Biochemist: The site on this sulfhydryl oxidase combines a helix bearing acidic and amide side chains with a loop rich in nonpolar ones. How does a nanobody cover the greasy part while satisfying the polar groups beside it?

The target sequence is: MDCGEDICEEAHIPKTIYKGGNEIPCPPSKQSIGRFGWGLLHTIAAHYPDDPSDDWKDKHQRFIHAFSRTFPCKSCGYHFHQMIKEKPPKLENREQISVWTCEMHNEINAMLNKPVFPCTLESLDLRWRKGKPPCTATINNL

The starting nanobody, numbered sequentially rather than by an antibody scheme, is: EVQLVESGGGLVQAGGSLRLSCVASGITISGHLLAWYRQPPGNERDWVATISKYGTNYADSVKGRFTVSRDNAKNTLYLQMNSLEPEDTATYYCWDNQYNIWGQGTLVTVSS

Structure prediction before any mutation:
């Protein structure tokens, strides 16, 4: 799945700048920030415990709420925040938060006229946790 | 019990048409993000079409041939499949995003 945001299509924005012998990437576009945001949320979900403590659930509840309020794309964050109020995060175990994150991402993708992803733990683990060859999943896996 | 039940699959010749139905019980699907997926033999489940409060969307391989629709009074999702090709042969599943529930699937076989 890509970023799920419809505001970040720029064909001619430089991807890097060169300064002092170093290649410095340009600031992320709004589309990139959206992709980074979903990637972070899916990865957090993929590595969430199968049997979390109540404290761990509370921390994730607070994090997700705060994330939605402070996300630098105001329209994106507003929509996500409203969706969380309507359908709160499911934090009982790794499968529930993984599926919940997928459902939220699919709502945004549907709104943006983008394909939706099958919200099965097998499919989500393939994309966000384990991968398959030729991915270097063990090196990139947290 | 919350269920989605697909029907309408079968054997059809290339160029033919079928209409799949997905009847929901135990939940109300009005306003939900609903989708059709298909799993060709020996392959992974692929997205086919979506209907939501924002409209409809289709995979490129089915655009212009397939139409997704919903009858809220009958609590039913439909997939009208026209101009069927052998490559459309698959088990077709309906799915409700709000409850993350899947039907059991209905087999569509398109003969050449």
């Amino acid at each position: 799945m890509d970023c799920g945001e419809d505001i970040c299509e720029e064909a001619h924005i430089p991807k890097t700048i060169y300064k002092g012998g170093n290649e410095i990437p340009c600031p992320p576009s709004k589309q990139s920030i959206g992709r980074f945001g979903w990637g972070l949320l899916h990865t957090i979900a993929a590595h969430y415990p199968d049997d979390p403590s109540d404290d761990w659930k509370d921390k994730h509840q607070r994090f997700i709420h705060a994330f939605s309020r402070t996300f630098p794309c105001k329209s994106c964050g507003y929509h996500f925040h409203q969706m969380i109020k309507e359908k709160p995060p499911k934090l009982e175990n790794r499968e529930q938060i993984s599926v919940w994150t997928c459902e939220m991402h699919n709502e945004i993708n549907a709104m943006l006229n983008k394909p939706v992803f099958p919200c099965t733990l097998e499919s989500l683990d393939l994309r966000w946790r384990k991968g398959k060859p030729p991915c270097t999943a063990t090196i990139n896996n947290l | 019990e919350v269920q989605l039940v697909e029907s309408g699959g079968g054997l059809v010749q290339a160029g033919g048409s079928l209409r799949l139905s997905c009847v929901a019980s135990g939940i109300t699907i009005s306003g939900h993000l609903l989708a059709w997926y298909r799993q060709p033999p020996g392959n992974e489940r692929d997205w086919v079409a979506t209907i939501s409060k924002y409209g409809t969307n289709y995979a490129d391989s089915v655009k212009g041939r397939f139409t997704v629709s919903r009858d809220n009074a009958k609590n039913t999702l439909y997939l009208q499949m026209n101009s069927l090709e052998p490559e459309d042969t698959a088990t077709y599943y309906c799915w409700d995003n709000q409850y993350n529930i899947w039907g059991q699937g209905t087999l569509v076989t398109v003969s050449s």

Structural biologist: All the structures and binding effects here, however plausible, are predictions, not measurements. Initially, the binder's Tyr37, Trp47 and Trp102 cover the target loop from Pro115 to Thr120, while CDR3 meets the helix around Glu103, Asn106 and Glu107. Each candidate is compared with its parent, the best design so far.

Biochemist: Take asparagine in place of the binder's Tyr54, in CDR2. Is that a predicted downgrade?

Structural biologist: Yes, a downgrade. Tyrosine rests against the target's Ala110 and Met111, whereas asparagine only grazes Met111. A short polar amide probably covers this nonpolar patch poorly.

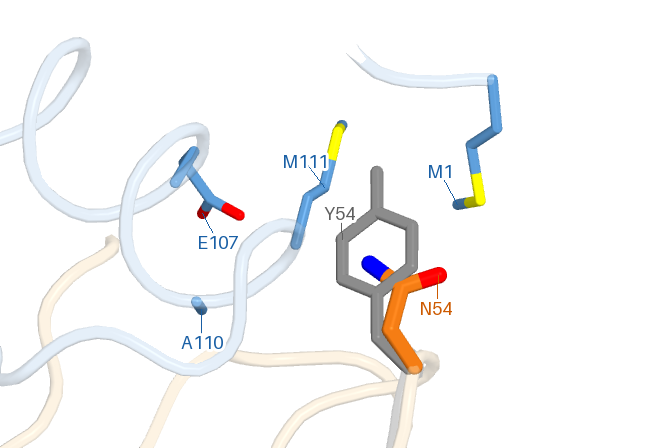
Asparagine in place of Tyr54 near Ala110 and Met111, with the old side chain gray, the new one orange and target residues blue. The close-ups each come from a single predicted structure, whose polar contacts are dashed; only those that persist from model to model count as bonds in the text.

Biochemist: With phenylalanine in place of Thr50 in CDR2 and tyrosine in place of Asn97 in CDR3, is predicted binding tighter?

Structural biologist: No, far weaker, with no reliable placement on the target. Thr50 only brushes the target's Val116, but Asn97 hydrogen-bonds to the Glu103 backbone, Asn106 and Glu107. Losing that network could explain it, though either ring might crowd the interface.

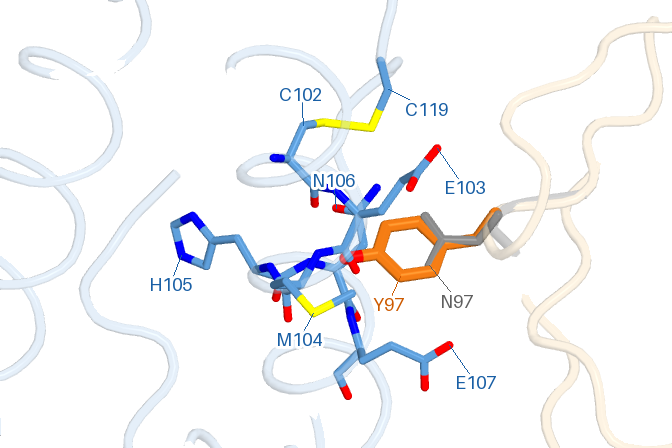
Tyrosine in place of Asn97, overlaid on the parent's pose near Glu103, Asn106 and Glu107.

Biochemist: A colleague expects poorer binding with leucine in place of Tyr54 and tyrosine in place of Trp95, in CDR3. Do the predictions agree?

Structural biologist: No, they favor stronger binding, and this becomes the parent. Leu54 keeps the target's Met111 but gives up Ala110; Tyr95 keeps Cys119 but gives up Asn106. The binder's Arg45 now reaches Pro118, and the Asn97 backbone bonds to Lys87. Smaller side chains may let the surfaces settle together, but this pair alone cannot apportion credit.

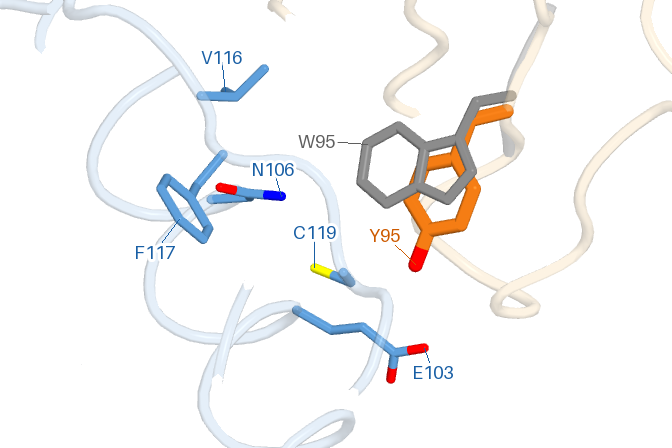
Tyrosine in place of Trp95, near Glu103, Asn106 and Cys119.

Biochemist: True or false: aspartate in place of Asn97, with phenylalanine in place of Tyr99 in CDR3, would cost predicted binding.

Structural biologist: True, a great deal, and the docking becomes uncertain. Aspartate lacks the amide hydrogen-bond donor and brings negative charge toward the target's Glu103 and Glu107. Tyr99 hardly meets Glu103, so I suspect the aspartate, though the two are not separated.

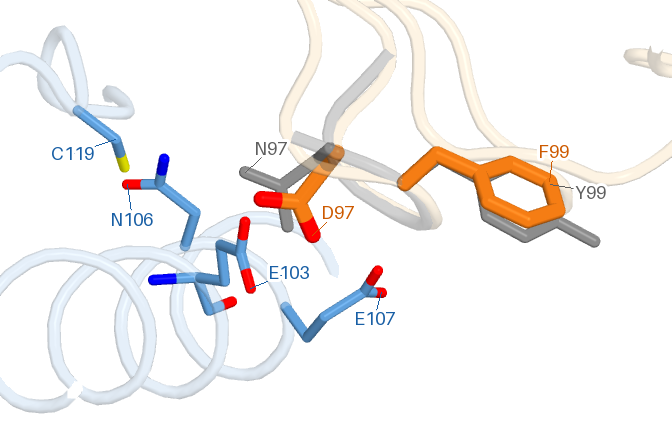
Aspartate in place of Asn97 and phenylalanine in place of Tyr99, overlaid on the parent's pose near Glu103 and Glu107.

Biochemist: Does tryptophan in place of Tyr95 compromise modelled binding?

Structural biologist: Yes, severely. Tyrosine lies against the target's Cys119, while the tryptophan candidate finds no dependable pose. So tyrosine matters when Leu54 is present. The starting design accommodates tryptophan alongside Tyr54, however, and the contacts don't explain that difference.

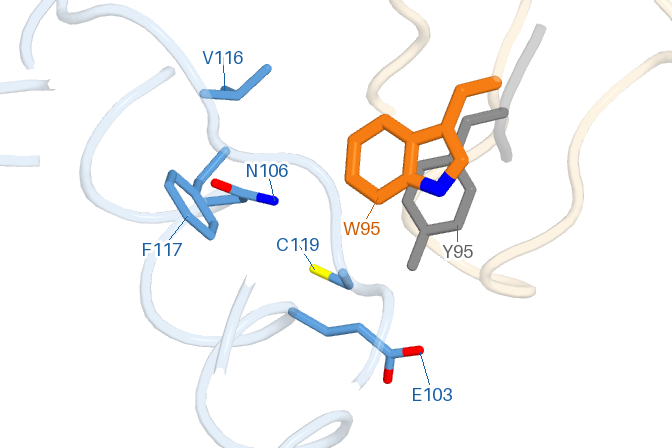
Tryptophan in place of Tyr95, near Asn106, Val116 and Cys119.

Biochemist: Should lysine in place of Leu54 count as a predicted downgrade?

Structural biologist: No, a lateral move, and leucine stays. Both lean on the target's Met111, lysine presumably through its hydrocarbon stem, which asparagine lacks. The binder's Glu44 also loses a close like-charge approach to Glu122, without evident benefit.

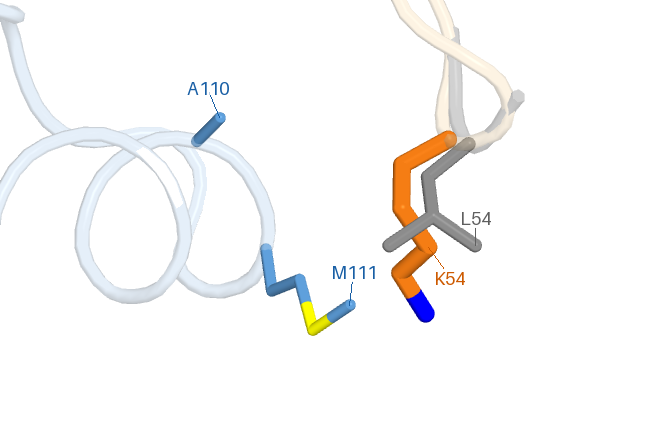
Lysine in place of Leu54, near Ala110 and Met111.

Biochemist: Is tighter binding predicted with histidine in place of Tyr95 and lysine in place of Asn97?

Structural biologist: No, much weaker, and no convincing complex emerges. The substitutions disturb both the contact with the target's Cys119 and the asparagine's hydrogen bonds. Lysine might seem suited to nearby glutamates, but it cannot copy a short amide's geometry. Either change could be responsible.

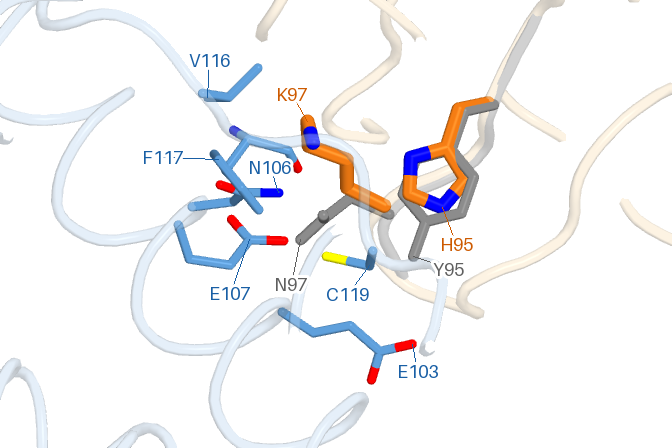
Histidine in place of Tyr95 and lysine in place of Asn97, overlaid on the parent's pose near Glu103, Asn106 and Cys119.

Biochemist: My colleague thinks glycine in place of Gln98, in CDR3, binds more poorly. Is that the prediction?

Structural biologist: No, it is predicted to bind more strongly, and we carry it forward. The backbone hydrogen bond at 98 switches from the target's Lys87 to Glu103. Tyr95 gains packing on Glu103 and Tyr99 on Lys87, while Asn97 releases Lys87 and Asn100 stops packing on Glu103. Glycine's flexibility plausibly lets the loop reseat itself.

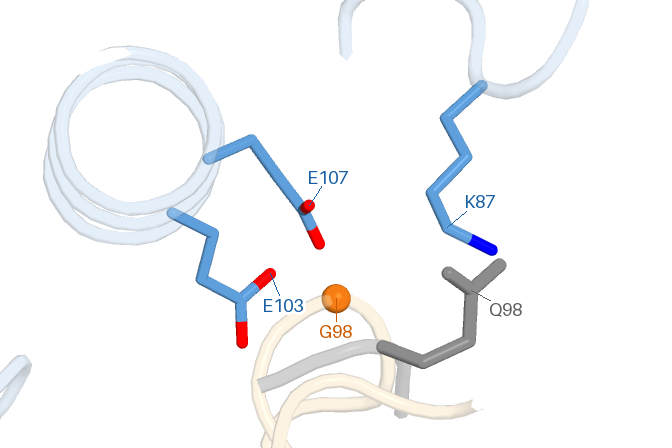
Glycine in place of Gln98, near Lys87, Glu103 and Glu107.

Biochemist: True or false: glutamine in place of Asn97 loses binding in the model.

Structural biologist: True, and heavily; the pose is no longer trustworthy. The amide remains, but an extra methylene probably carries it out of register with the target's Glu103 backbone, Asn106 and Glu107.

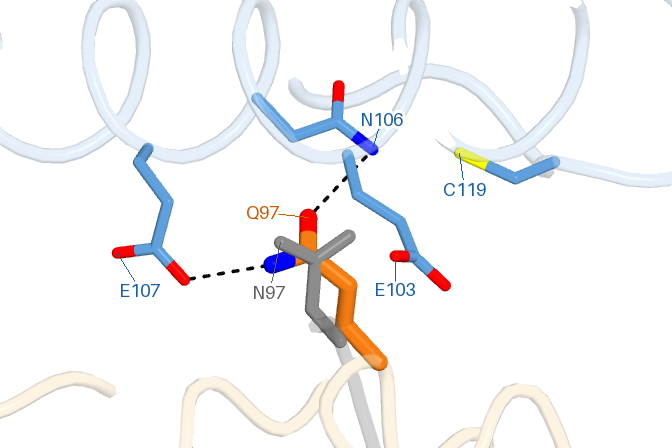
Glutamine in place of Asn97, near Glu103, Asn106 and Glu107.

Biochemist: Does glycine in place of Asn57, in CDR2, compromise predicted binding?

Structural biologist: Yes, badly, leaving the binder without a well-defined position. Asn57 lies against the target's Asn113 and hydrogen-bonds to its backbone. Glycine offers no side chain for either job, so this edge of the interface likely loses an anchor.

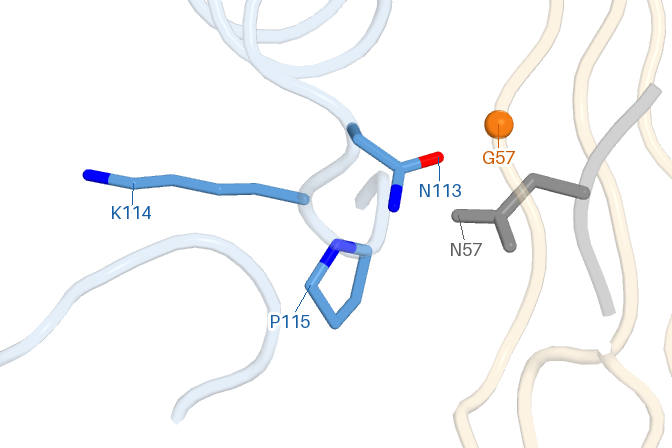
Glycine in place of Asn57, near Asn113, Lys114 and Pro115.

Biochemist: Is phenylalanine in place of Asn100, in CDR3, a computed downgrade?

Structural biologist: Yes, a large one, with no credible docking. Asn100 sits against the target's Val99, and its backbone bonds to Glu103. Phenylalanine could in principle do both, so perhaps its bulk displaces the loop.

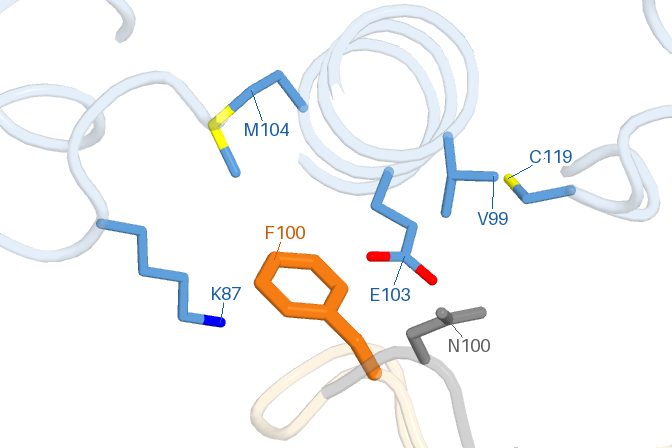
Phenylalanine in place of Asn100, near Val99, Glu103 and Cys119.

Biochemist: With isoleucine in place of Ala35, in CDR1, is the binder expected to hold more tightly?

Structural biologist: Yes, more tightly in the model, making it the new parent. Alanine scarcely reaches the target's Val116, whereas isoleucine packs against it, apparently filling a nonpolar gap. The gain comes despite Asn97 losing its hydrogen bond to Glu107.

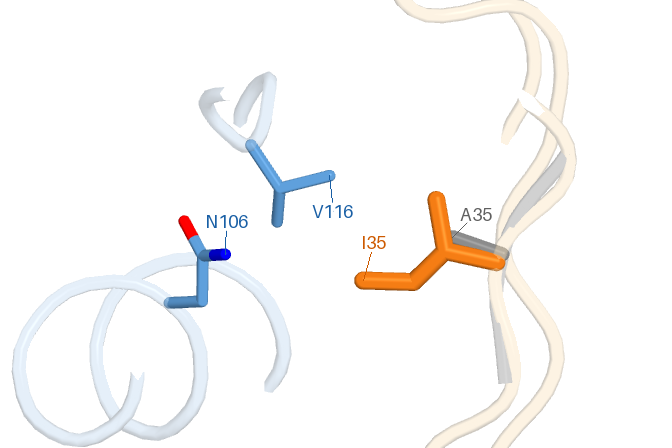
Isoleucine in place of Ala35, near Asn106 and Val116.

Biochemist: My colleague expects poorer binding from serine in place of Asn57 with leucine in place of Gly98. Does the model concur?

Structural biologist: Yes, it predicts much poorer binding. Serine loses the bond to the target's Asn113 and only skims that residue. The Leu98 backbone bonds to Lys87 instead of Glu103, and CDR3 largely reverts to its earlier contacts: Tyr95 leaves Glu103 and Tyr99 leaves Lys87. Asn100 also trades packing on Val99 for Glu103. Both substitutions may contribute.

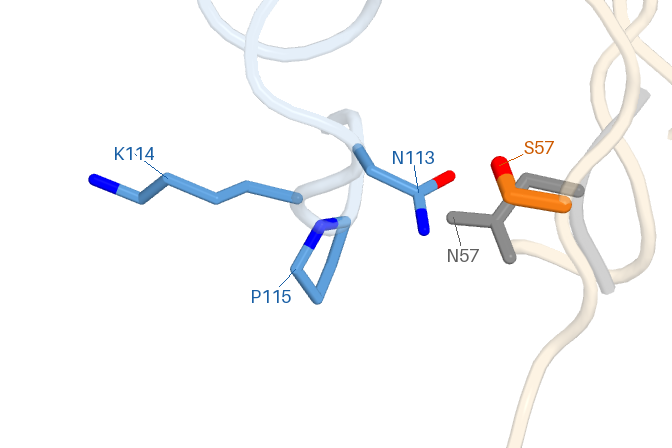
Serine in place of Asn57, near Asn113, Lys114 and Pro115.

Biochemist: True or false: phenylalanine in place of Leu33, in CDR1, sacrifices predicted binding.

Structural biologist: True, by a wide margin, and the binding mode is unresolved. Leucine already nestles against the target's Asn106, Glu107 and Ala110. Unlike Ala35, it may have no spare room around it, leaving a rigid ring to collide with the helix.

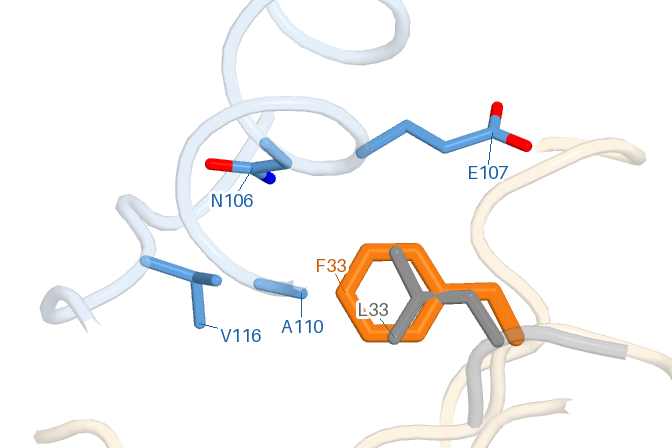
Phenylalanine in place of Leu33, near Asn106, Glu107 and Ala110.

Biochemist: Does leucine in place of Asn97 compromise the computed binding?

Structural biologist: Yes, greatly; no arrangement is predicted with confidence. Leucine roughly matches asparagine's shape, but its side chain cannot hydrogen-bond to the target's Glu103 backbone or Asn106. Shape alone seems insufficient.

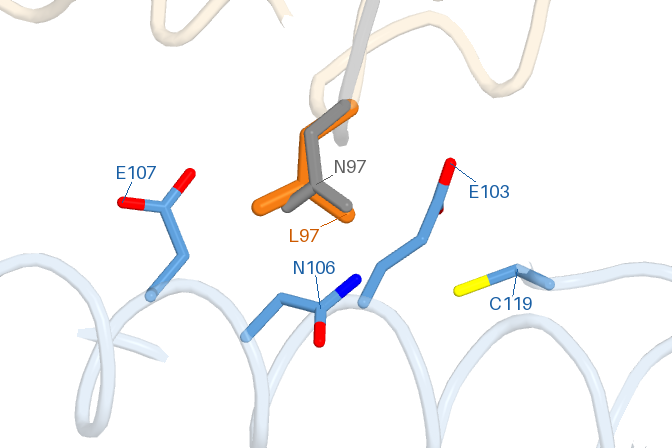
Leucine in place of Asn97, overlaid on the parent's pose near Glu103, Asn106 and Glu107.

Biochemist: Would arginine in place of Asp96, in CDR3, be a predicted downgrade?

Structural biologist: Yes, a downgrade. Aspartate is only marginally in contact with the target's Glu103, and arginine finds no lasting partner. Tyr95 leaves Cys119, Tyr99 stops packing on Lys87, and Asn97 swaps Asn106 for Glu107, although Thr50 gains Val116. I infer that Asp96 helps by shaping the loop.

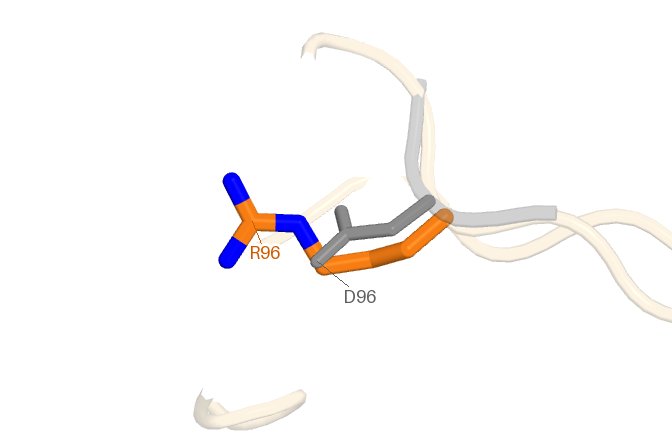
Arginine in place of Asp96, with no target residue close enough to be drawn.

Biochemist: Does arginine in place of Asn97 give tighter modelled binding?

Structural biologist: No, far weaker, without a settled pose. Arginine can donate hydrogen bonds and complements the acidic helix, but is probably too long to reproduce asparagine's bonds to the target's Glu103 backbone and Asn106.

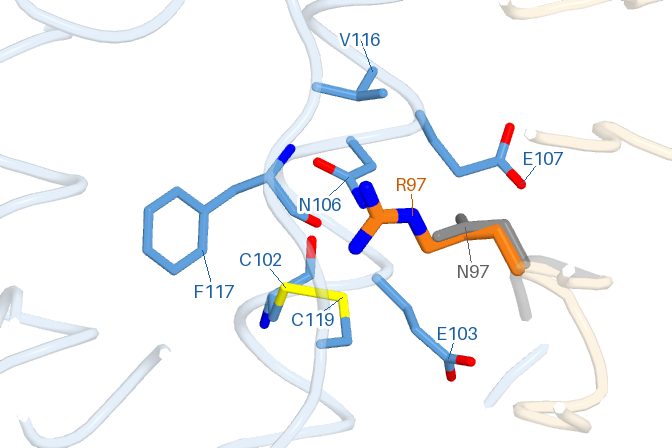
Arginine in place of Asn97, overlaid on the parent's pose near Glu103, Asn106 and Glu107.

Biochemist: With Gly98 and Ile35 present, my colleague thinks tryptophan in place of Tyr95 binds more poorly. Is that predicted?

Structural biologist: Yes, much more poorly. Tyrosine by now hydrogen-bonds to the target's Glu103 and packs on both it and Cys119; tryptophan retains only the Glu103 packing. Gly98 loses its bond to Glu103, and packing of Tyr99 on Lys87 and Trp102 on Pro118 disappears, though Asn97 regains Glu107. The larger ring seems to unsettle its neighbors.

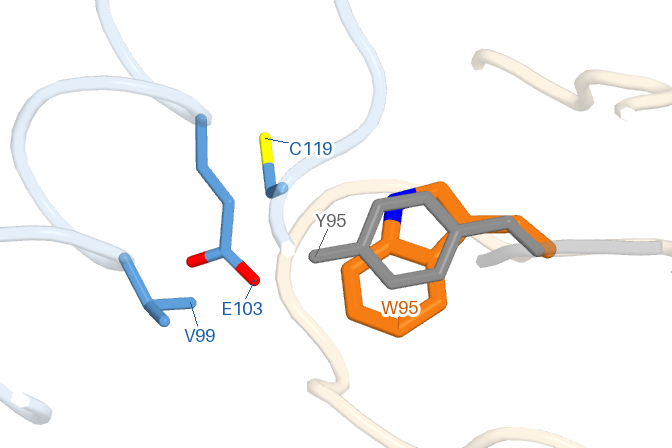
Tryptophan in place of Tyr95, near Val99, Glu103 and Cys119.

Biochemist: Which design comes out best overall?

Structural biologist: The one combining Ile35, Leu54, Tyr95 and Gly98. It is predicted to bind far better than the starting nanobody, with a confidently modelled interface.

Its sequence is: EVQLVESGGGLVQAGGSLRLSCVASGITISGHLLIWYRQPPGNERDWVATISKLGTNYADSVKGRFTVSRDNAKNTLYLQMNSLEPEDTATYYCYDNGYNIWGQGTLVTVSS

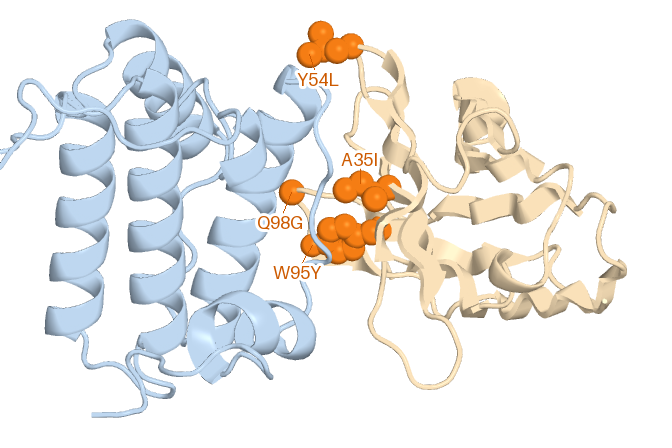
The whole final complex, with the target pale blue, the binder pale orange and side chains that differ from the start as orange spheres.

Biochemist: What does this target want from a binder, then?

Structural biologist: On the target's loop, the predictions favor nonpolar cover: the binder's Ile35 on Val116, with Tyr37, Trp47 and Trp102 spread across Pro115 to Thr120, though those framework aromatics are never varied. Asn57 secures the edge through the Asn113 backbone. Along the helix, they favor leucine at 33 and, at 54, enough hydrocarbon to reach Met111.

In CDR3, they favor close polar fit around the target's Glu103: Tyr95 spanning it and Cys119, Asn97 bonding to its backbone and Asn106, and Gly98 and Asn100 offering backbone hydrogen bonds. They disfavor larger rings at 33, 95 and 100, shortening Asn57, and every tested replacement of Asn97. Nor does positive charge at 96 or 97 pay off beside the glutamates; the predictions favor side chains of the right length with well-placed hydrogen bonds.